# A Minibinder Interface on a Bacterial RNA Methyltransferase

The starting design was a helical minibinder of 93 residues, modelled against a surface made largely of loops on an RNA methyltransferase from the bacterial candidate phyla. No binding measurements entered this work, and every structure and outcome was computed.

Target sequence: MEREIVLLAHNIRSLWNVGSLFRTCDAFGVKKLCLTGYTATPPRREISKTALGSEEYVAWEYHRDSLNVINELRNGGYTIVALEQTDDAQTLSQFDAHEKMCLVVGHEVTGVPKEILELCDAKVQIPMKGKKESLNVAVAAGVAMYSLTIT

Starting binder sequence: QNELYFFFDYMQAKALQNPDAPEDEDEEEFEKAADELLENPHPEYAEYYERGYALLEYDANGMPLALPQEKLDELRALLRELAAAVKERRAAQ

Modelled complex:
């Protein structure tokens, strides 16, 4: 538990995914969950169904403007890393984790917007071995947080 | 342009006012209209956003605040008007 990870979830559309992100953040001891844009926040019934009470333990904040949050984190020494399944993204296994990181996840279909990506220090992807090209955003975030928390 | 925020801010404000309220029967139609607005924005919709944002209230971080039912009813009516306008414009294409 030596690394500090902030998860920034921008424009997550599914309330079930928001709840799953809370549960995953709790499981891996994420320092803070930042909910930005039009991502819903607690209290919402649908979030509670997948968060299973974790929303009471995970430190979280809402900010309409994700770019301000990212700039503040960068000024605080955080490396900003986008989780994107694109050909130009570095594989997660080859990424050298940093002491302080902000992991950015975005919209379930359209991903992380360009203006956010332009502020990121790196893009990482999870290599797929099967026929599917992508993972559910909450599942992908969980895989990434696990990978980034082991030394 | 953040045309989607009007729709989602209404949904958040409604949930904060009554977290146990059942889903609004119009919510699916509002979501379809929001998706269409993303693909096909048009300046004529600006009045709807201005009227909507005049009713919505926000905290310092831009989070929508709970609203009394009277304001939620006005917002719902406005969203119905916007959704109808979006549907009519699409049909004319």
């Amino acid at each position: 538990m030596e690394r500090e990870i902030v998860l920034l979830a921008h424009n997550i559309r599914s309330l079930w995914n928001v709840g799953s992100l809370f549960r995953t953040c709790d499981a891996f001891g994420v320092k803070k969950l930042c909910l930005t844009g039009y991502t819903a926040t607690p209290p919402r019934r649908e979030i509670s169904k997948t968060a299973l009470g974790s929303e009471e333990y995970v430190a979280w904040e809402y900010h309409r403007d994700s770019l301000n949050v990212i700039n503040e984190l960068r000024n605080g020494g955080y490396t900003i890393v986008a989780l994107e399944q694109t050909d130009d993204a570095q594989t997660l296994s080859q990424f050298d984790a940093h002491e302080k990181m902000c992991l950015v996840v975005g919209h379930e279909v359209t991903g992380v917007p360009k203006e956010i990506l332009e502020l990121c220090d790196a893009k990482v992807q999870i290599p797929m071995k099967g026929k599917k090209e992508s993972l559910n955003v909450a599942v992908a975030a969980g895989v990434a947080m696990y990978s980034l928390t082991i030394t | 342009q953040n045309e989607l925020y009007f729709f989602f801010d209404y949904m958040q404000a409604k949930a904060l006012q009554n977290p146990d309220a059942p889903e609004d029967e119009d919510e699916e139609e509002f979501e379809k209209a929001a998706d269409e607005l993303l693909e096909n924005p048009h300046p004529e919709y600006a009045e709807y956003y201005e009227r909507g944002y005049a009713l919505l209230e926000y905290d310092a971080n831009g989070m929508p605040l709970a609203l009394p039912q009277e304001k939620l009813d006005e917002l719902r009516a406005l969203l119905r008007e916007l959704a109808a306008a979006v549907k009519e414009r699409r049909a004319a294409q």

The binder's first helix lay across the site, with its L4, Y5 and F8 gathered around target Y38. Further along, binder D9 formed a salt bridge with target R64, binder Q12 hydrogen-bonded to target T41 and R44, and binder L16 and P19 rested on target P43. From the second helix, D35 paired with target R13, while a binder loop spanning N61 to M63 ran alongside target Y62, H63 and R64.

Each design was made from, and compared with, the best one so far, termed the parent. All mutations were in the binder.

## The first helix and its flanking contacts

The first design carried Y5M+M63A. Binder Y5 had packed against target G37, Y38 and R64, and binder M63 against target T41 and Y62. With these mutations, the modelled complex seemed more tightly bound, and the design became the parent. M5 retained the tyrosine's partners, whereas A63 kept only target Y62. A flexible methionine may have fitted more easily than a rigid ring, although neither mutation was tested alone.

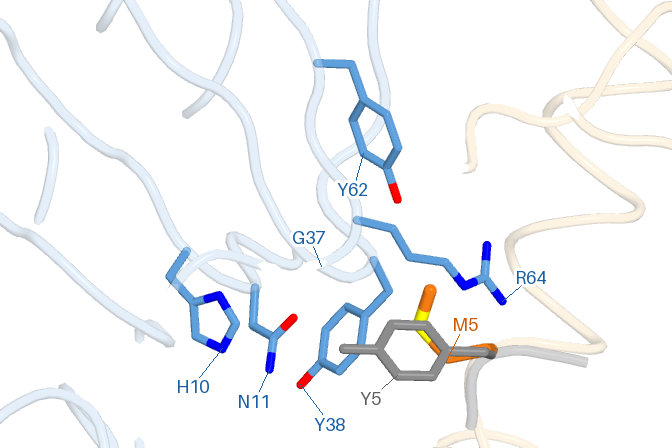
Y5M beside target G37, Y38 and R64, with the old side chain in gray, the new one in orange and target residues in blue. These views use one predicted model apiece and draw its polar contacts as dashes; the text goes by what most predictions agree on, which may be fewer bonds.

F8M+D9S+A15L+D35N replaced the ring lying on target R13 and Y38, an alanine initially against target R44, and the aspartates paired with target R64 and R13. Per the model, binding moved sharply downward relative to the parent, and the binder could not be placed reliably. Serine and asparagine carry no charge, so the loss of the salt bridges was a plausible cause, as was the loss of the ring.

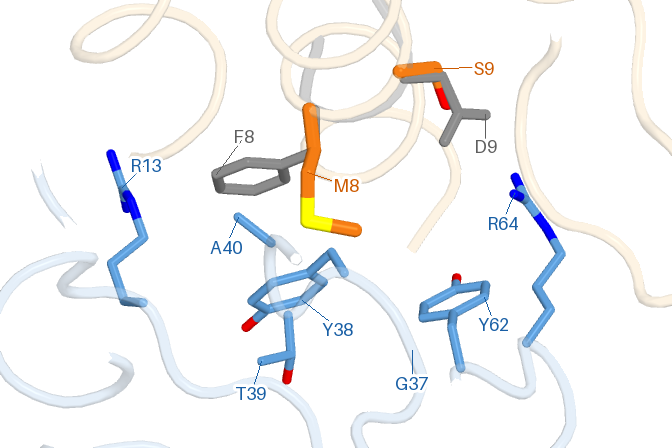
F8M and D9S, superimposed on the parent's pose, near target R13, Y38 and R64.

In Q1E+M5T+P19A+A63M, the affected residues had grazed target N11 (Q1), lain against target G37, Y38 and R64 (M5), covered target P43 (P19) and met target Y62 (A63). As a result of these mutations, predicted affinity decreased greatly, leaving no dependable binding mode. A63M merely restored the starting residue, while the short, polar threonine may have filled the space at position 5 poorly.

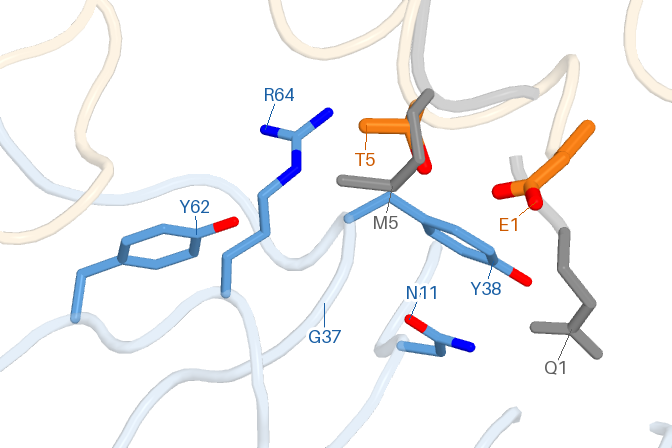
M5T and Q1E, overlaid on the parent's pose, with target N11, G37, Y38 and R64.

D20T+L38Y altered the periphery, where binder D20 brushed target R45 and binder L38 brushed target Y38 and H107. With this pair, the predicted complex seemed much more loosely bound. The new tyrosine packed against target T110 and hydrogen-bonded to it, and T20 remained marginal. However, hydrogen bonds disappeared between binder Q12 and target R44, and between binder N61 and the backbone of target Y62. The larger side chain may have gained its contact by shifting the binder elsewhere.

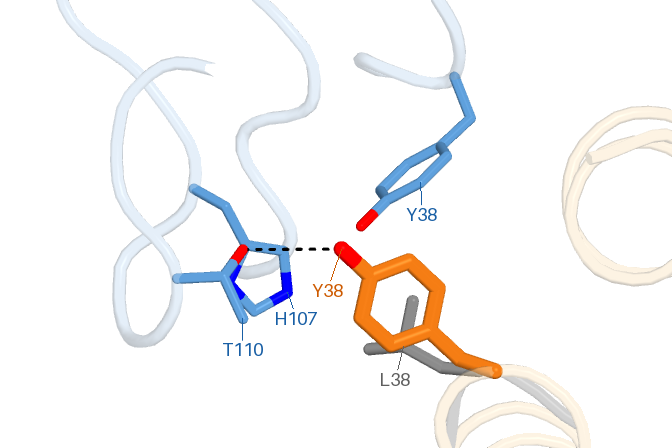
Binder L38Y with target Y38, H107 and T110.

D20H+E23Q+L38F+N61S changed the same peripheral positions, together with E23, which sat near the like-charged target E46, and N61. That asparagine had packed against target H63 and hydrogen-bonded to the backbone at target Y62 and R64. Computed binding moved far below that of the parent, and the arrangement of the chains became uncertain. Any relief of charge repulsion was apparently outweighed, perhaps because serine was too short to replace the asparagine.

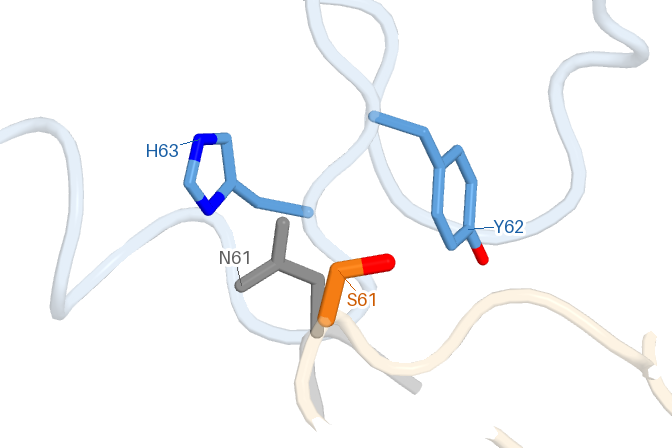
N61S, placed on the parent's pose, next to target Y62 and H63.

Of the residues mutated in F6Y+L16Q+E31D+Q69E, L16 had rested on target P43, E31 had only skimmed target R13, and F6 and Q69 had no lasting contact. Expected affinity decreased steeply, and no trustworthy pose emerged. A proline ring offers a nonpolar surface, which made the polar glutamine at position 16 a reasonable, though unproven, suspect.

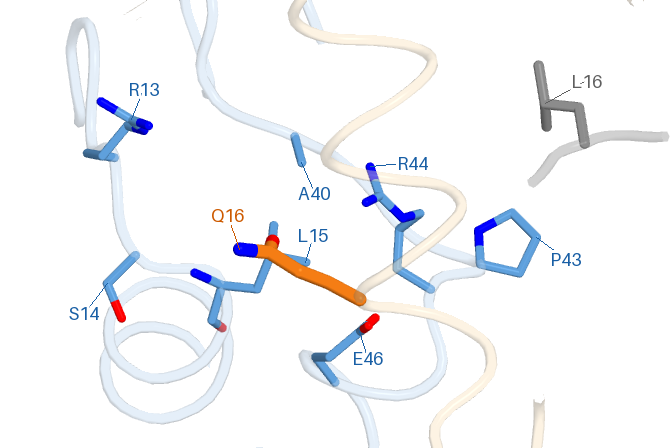
L16Q, superimposed on the parent's pose, near target P43, R44 and E46.

## Around target R64, Y38 and P43

D9K+Y58Q concerned the aspartate that paired with target R64 and a tyrosine that lightly touched the same arginine. With these mutations, the modelled complex seemed far more loosely bound, and its geometry was unresolved. The likeliest explanation was electrostatic, since lysine put a positive charge where a negative one had faced the arginine.

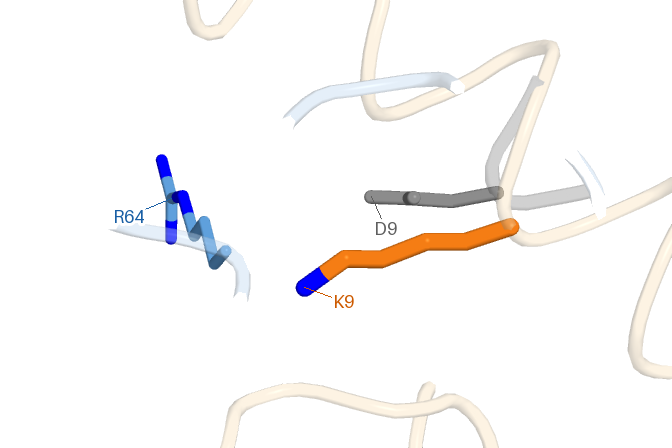
D9K and target R64.

Q1H+M5I+L16F+E31P replaced the residues packed against target G37, Y38 and R64 (M5) and target P43 (L16), along with those glancing off target N11 (Q1) and R13 (E31). Per the model, binding moved strongly downward, without a credible placement of the binder. Proline could have disrupted the second helix. Isoleucine, like the earlier threonine at position 5, also branches near the backbone and lacks methionine's reach.

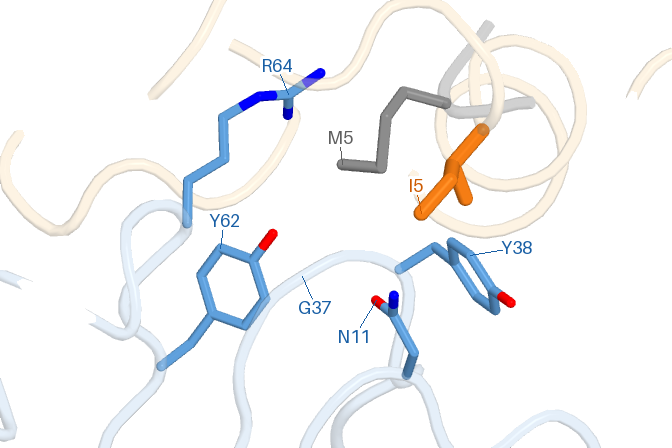
M5I, overlaid on the parent's pose, among target G37, Y38, Y62 and R64.

N61H+G62P fell in the binder loop, where both original residues hydrogen-bonded to target R64 through their backbones and N61 also engaged target Y62 and H63. As a result, predicted affinity decreased markedly, and no new contacts could be assigned with confidence. Proline has no amide hydrogen and cannot adopt many conformations open to glycine, so it probably distorted the loop, although the histidine may have contributed.

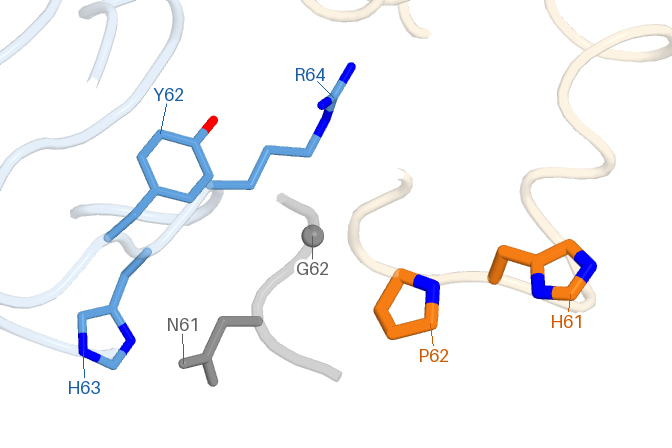
G62P and N61H, placed on the parent's pose, alongside target Y62, H63 and R64.

L4I+F8E+A15D+L16V ran along the first helix, where L4 had met target Y38, F8 target R13 and Y38, A15 initially target R44, and L16 target P43. With this set, the computed complex seemed much more loosely bound and had no well-defined pose. Placing acids near target arginines was thus not sufficient, possibly because too much nonpolar packing was surrendered.

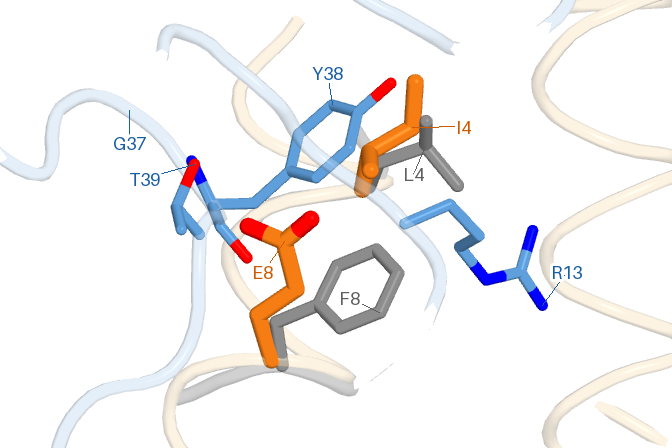
F8E and L4I, superimposed on the parent's pose, with target R13, G37, Y38 and T39.

F8Y+L16F+D20Y+Y58A again changed the residues on target R13 and Y38 (F8) and target P43 (L16), plus those at the fringe of target R45 (D20) and R64 (Y58). Modelled binding moved far downward from the parent, and the binder's position was indeterminate. Keeping a ring at position 8 and a nonpolar group at position 16 did not preserve the interface. The added bulk may have crowded it, but no single cause could be isolated.

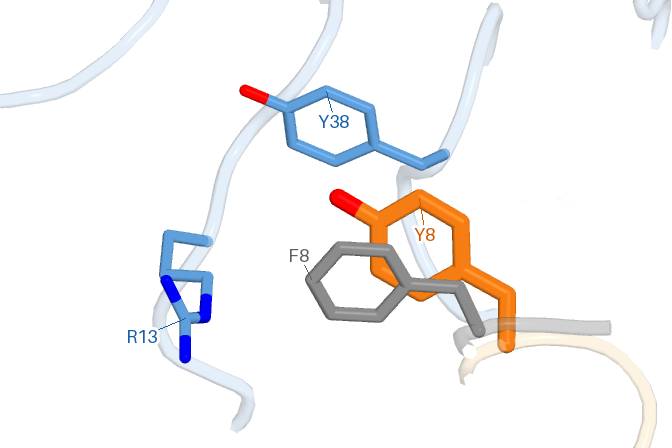
F8Y, overlaid on the parent's pose, beside target R13 and Y38.

## The rim of the interface and the start of the first helix

Q17L+E50R+Y53H+A60E involved residues with no persistent target contact, apart from a faint one between binder Y53 and target R64. As a result of these mutations, predicted affinity increased, and the design became the parent. None of the new side chains engaged the target steadily, so the contacts did not explain the gain.

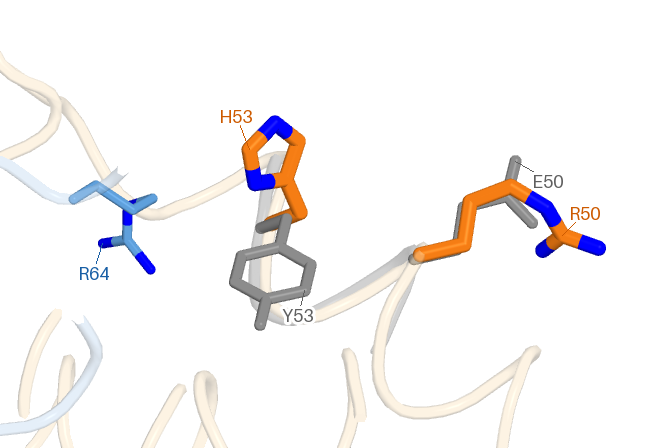
Y53H and E50R, shown with target R64.

L4F+E70A changed a leucine packed against target Y38 and a glutamate in the fourth helix that had no stable target partner. With this pair, the modelled complex seemed more tightly bound, and both mutations were carried forward. F4 stayed on target Y38, and A70 remained out of contact. Elsewhere, binder E31 now packed against target R13 and binder L38 against target Y38, while binder Y58 left target R64 and binder N61 lost its hydrogen bond to the backbone of target Y62. The broader aromatic surface may have resettled the binder around the target tyrosine, though E70A could not be excluded as a contributor.

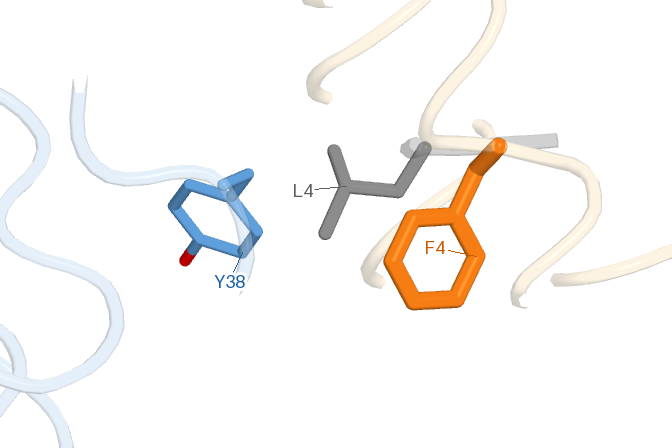
L4F against target Y38.

## The partners of target R13 and R64

E31L+D35L replaced the acids of the second helix, both of which formed salt bridges with target R13 in this parent. Per the model, binding moved steeply downward, and no reliable complex was obtained. Leucine can neither balance an arginine's charge nor accept its hydrogen bonds, which suggested that at least one acid was needed here.

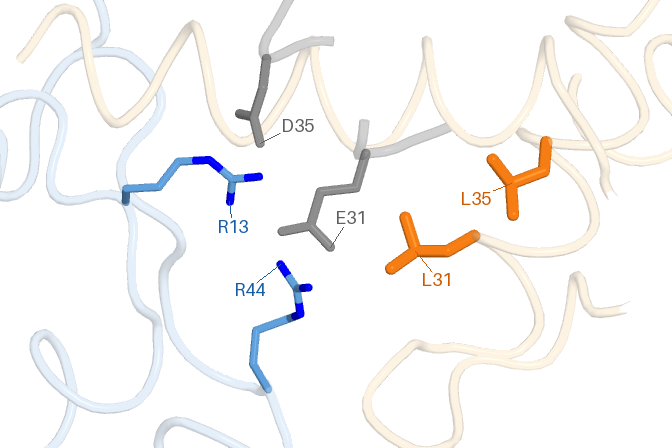
E31L and D35L, placed on the parent's pose, near target R13 and R44.

F8L+E31Y exchanged the ring lying on target R13 and Y38 and the glutamate that packed against and paired with target R13. As a result, expected affinity decreased greatly. L8 still reached target Y38 but no longer the arginine, which Y31 only grazed. Both mutations therefore reduced contact with target R13, the probable source of the decline.

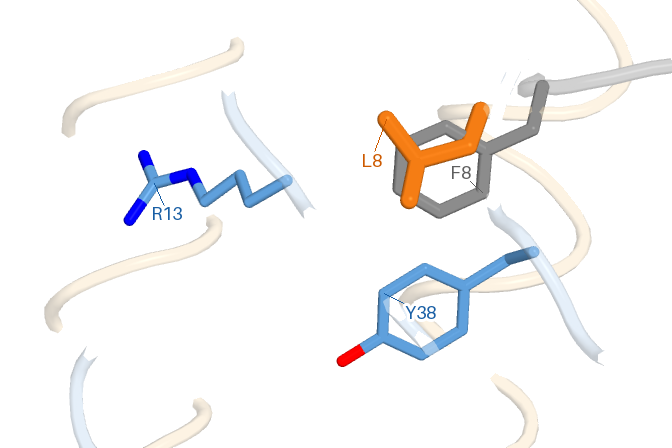
F8L with target R13 and Y38.

D9K+N61E altered the acidic partner of target R64 and the asparagine that lay against target H63 and shared a backbone hydrogen bond with target R64. With these mutations, the predicted complex seemed far more loosely bound, and the binder found no convincing position. Both designs containing D9K thus fared alike, consistent with repulsion from the arginine, although each carried another mutation.

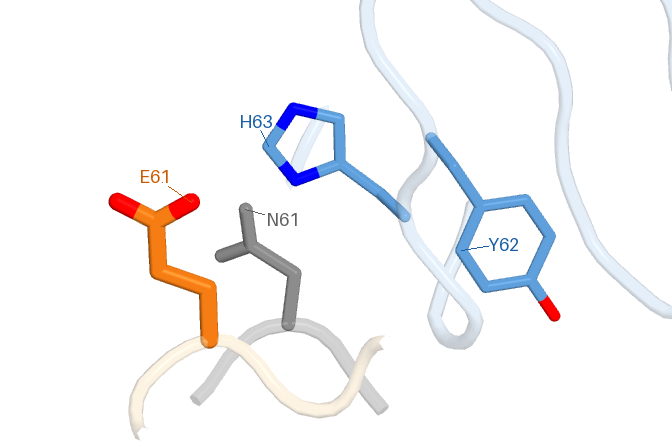
N61E, superimposed on the parent's pose, beside target Y62 and H63.

## The interface as a whole

The best design overall combined Y5M+M63A, Q17L+E50R+Y53H+A60E and L4F+E70A. It was predicted to bind far better than the starting design, and its interface was modelled with confidence.

Final binder sequence: QNEFMFFFDYMQAKALLNPDAPEDEDEEEFEKAADELLENPHPEYAEYYRRGHALLEYDENGAPLALPQAKLDELRALLRELAAAVKERRAAQ

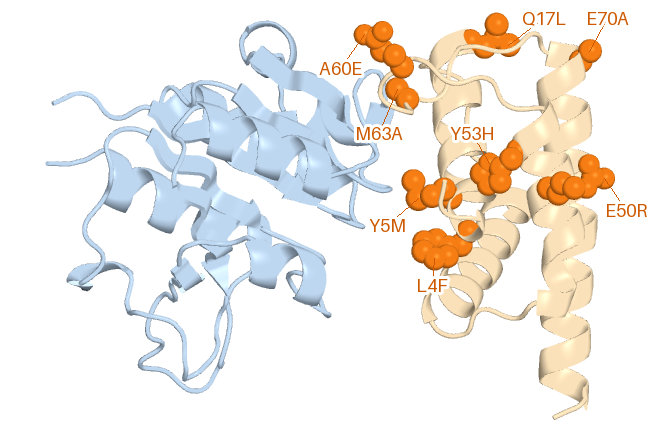
The whole final complex, with the target in pale blue, the binder in pale orange and side chains that differ from the start as orange spheres.

The predictions favored a nonpolar cluster around target Y38, built from binder F4, M5, F8 and L38, with the ring at position 8 also covering target R13. They favored acids on either side of it, at binder position 9 for target R64 and at positions 31 and 35 for target R13. The best design also kept binder L16 and P19 on target P43, the never-mutated binder Q12 hydrogen-bonded to target T41 and R44, and a compact N61, G62 and A63 loop along target residues 62 to 64.

Because mutations always came in groups, these preferences remained inferences. Within that limit, the predictions argued against neutralizing or reversing the acids facing the arginines, replacing F8 or L16, placing a short, branched residue at position 5 or an aromatic one at position 38, and disturbing the binder's asparagine and glycine at positions 61 and 62.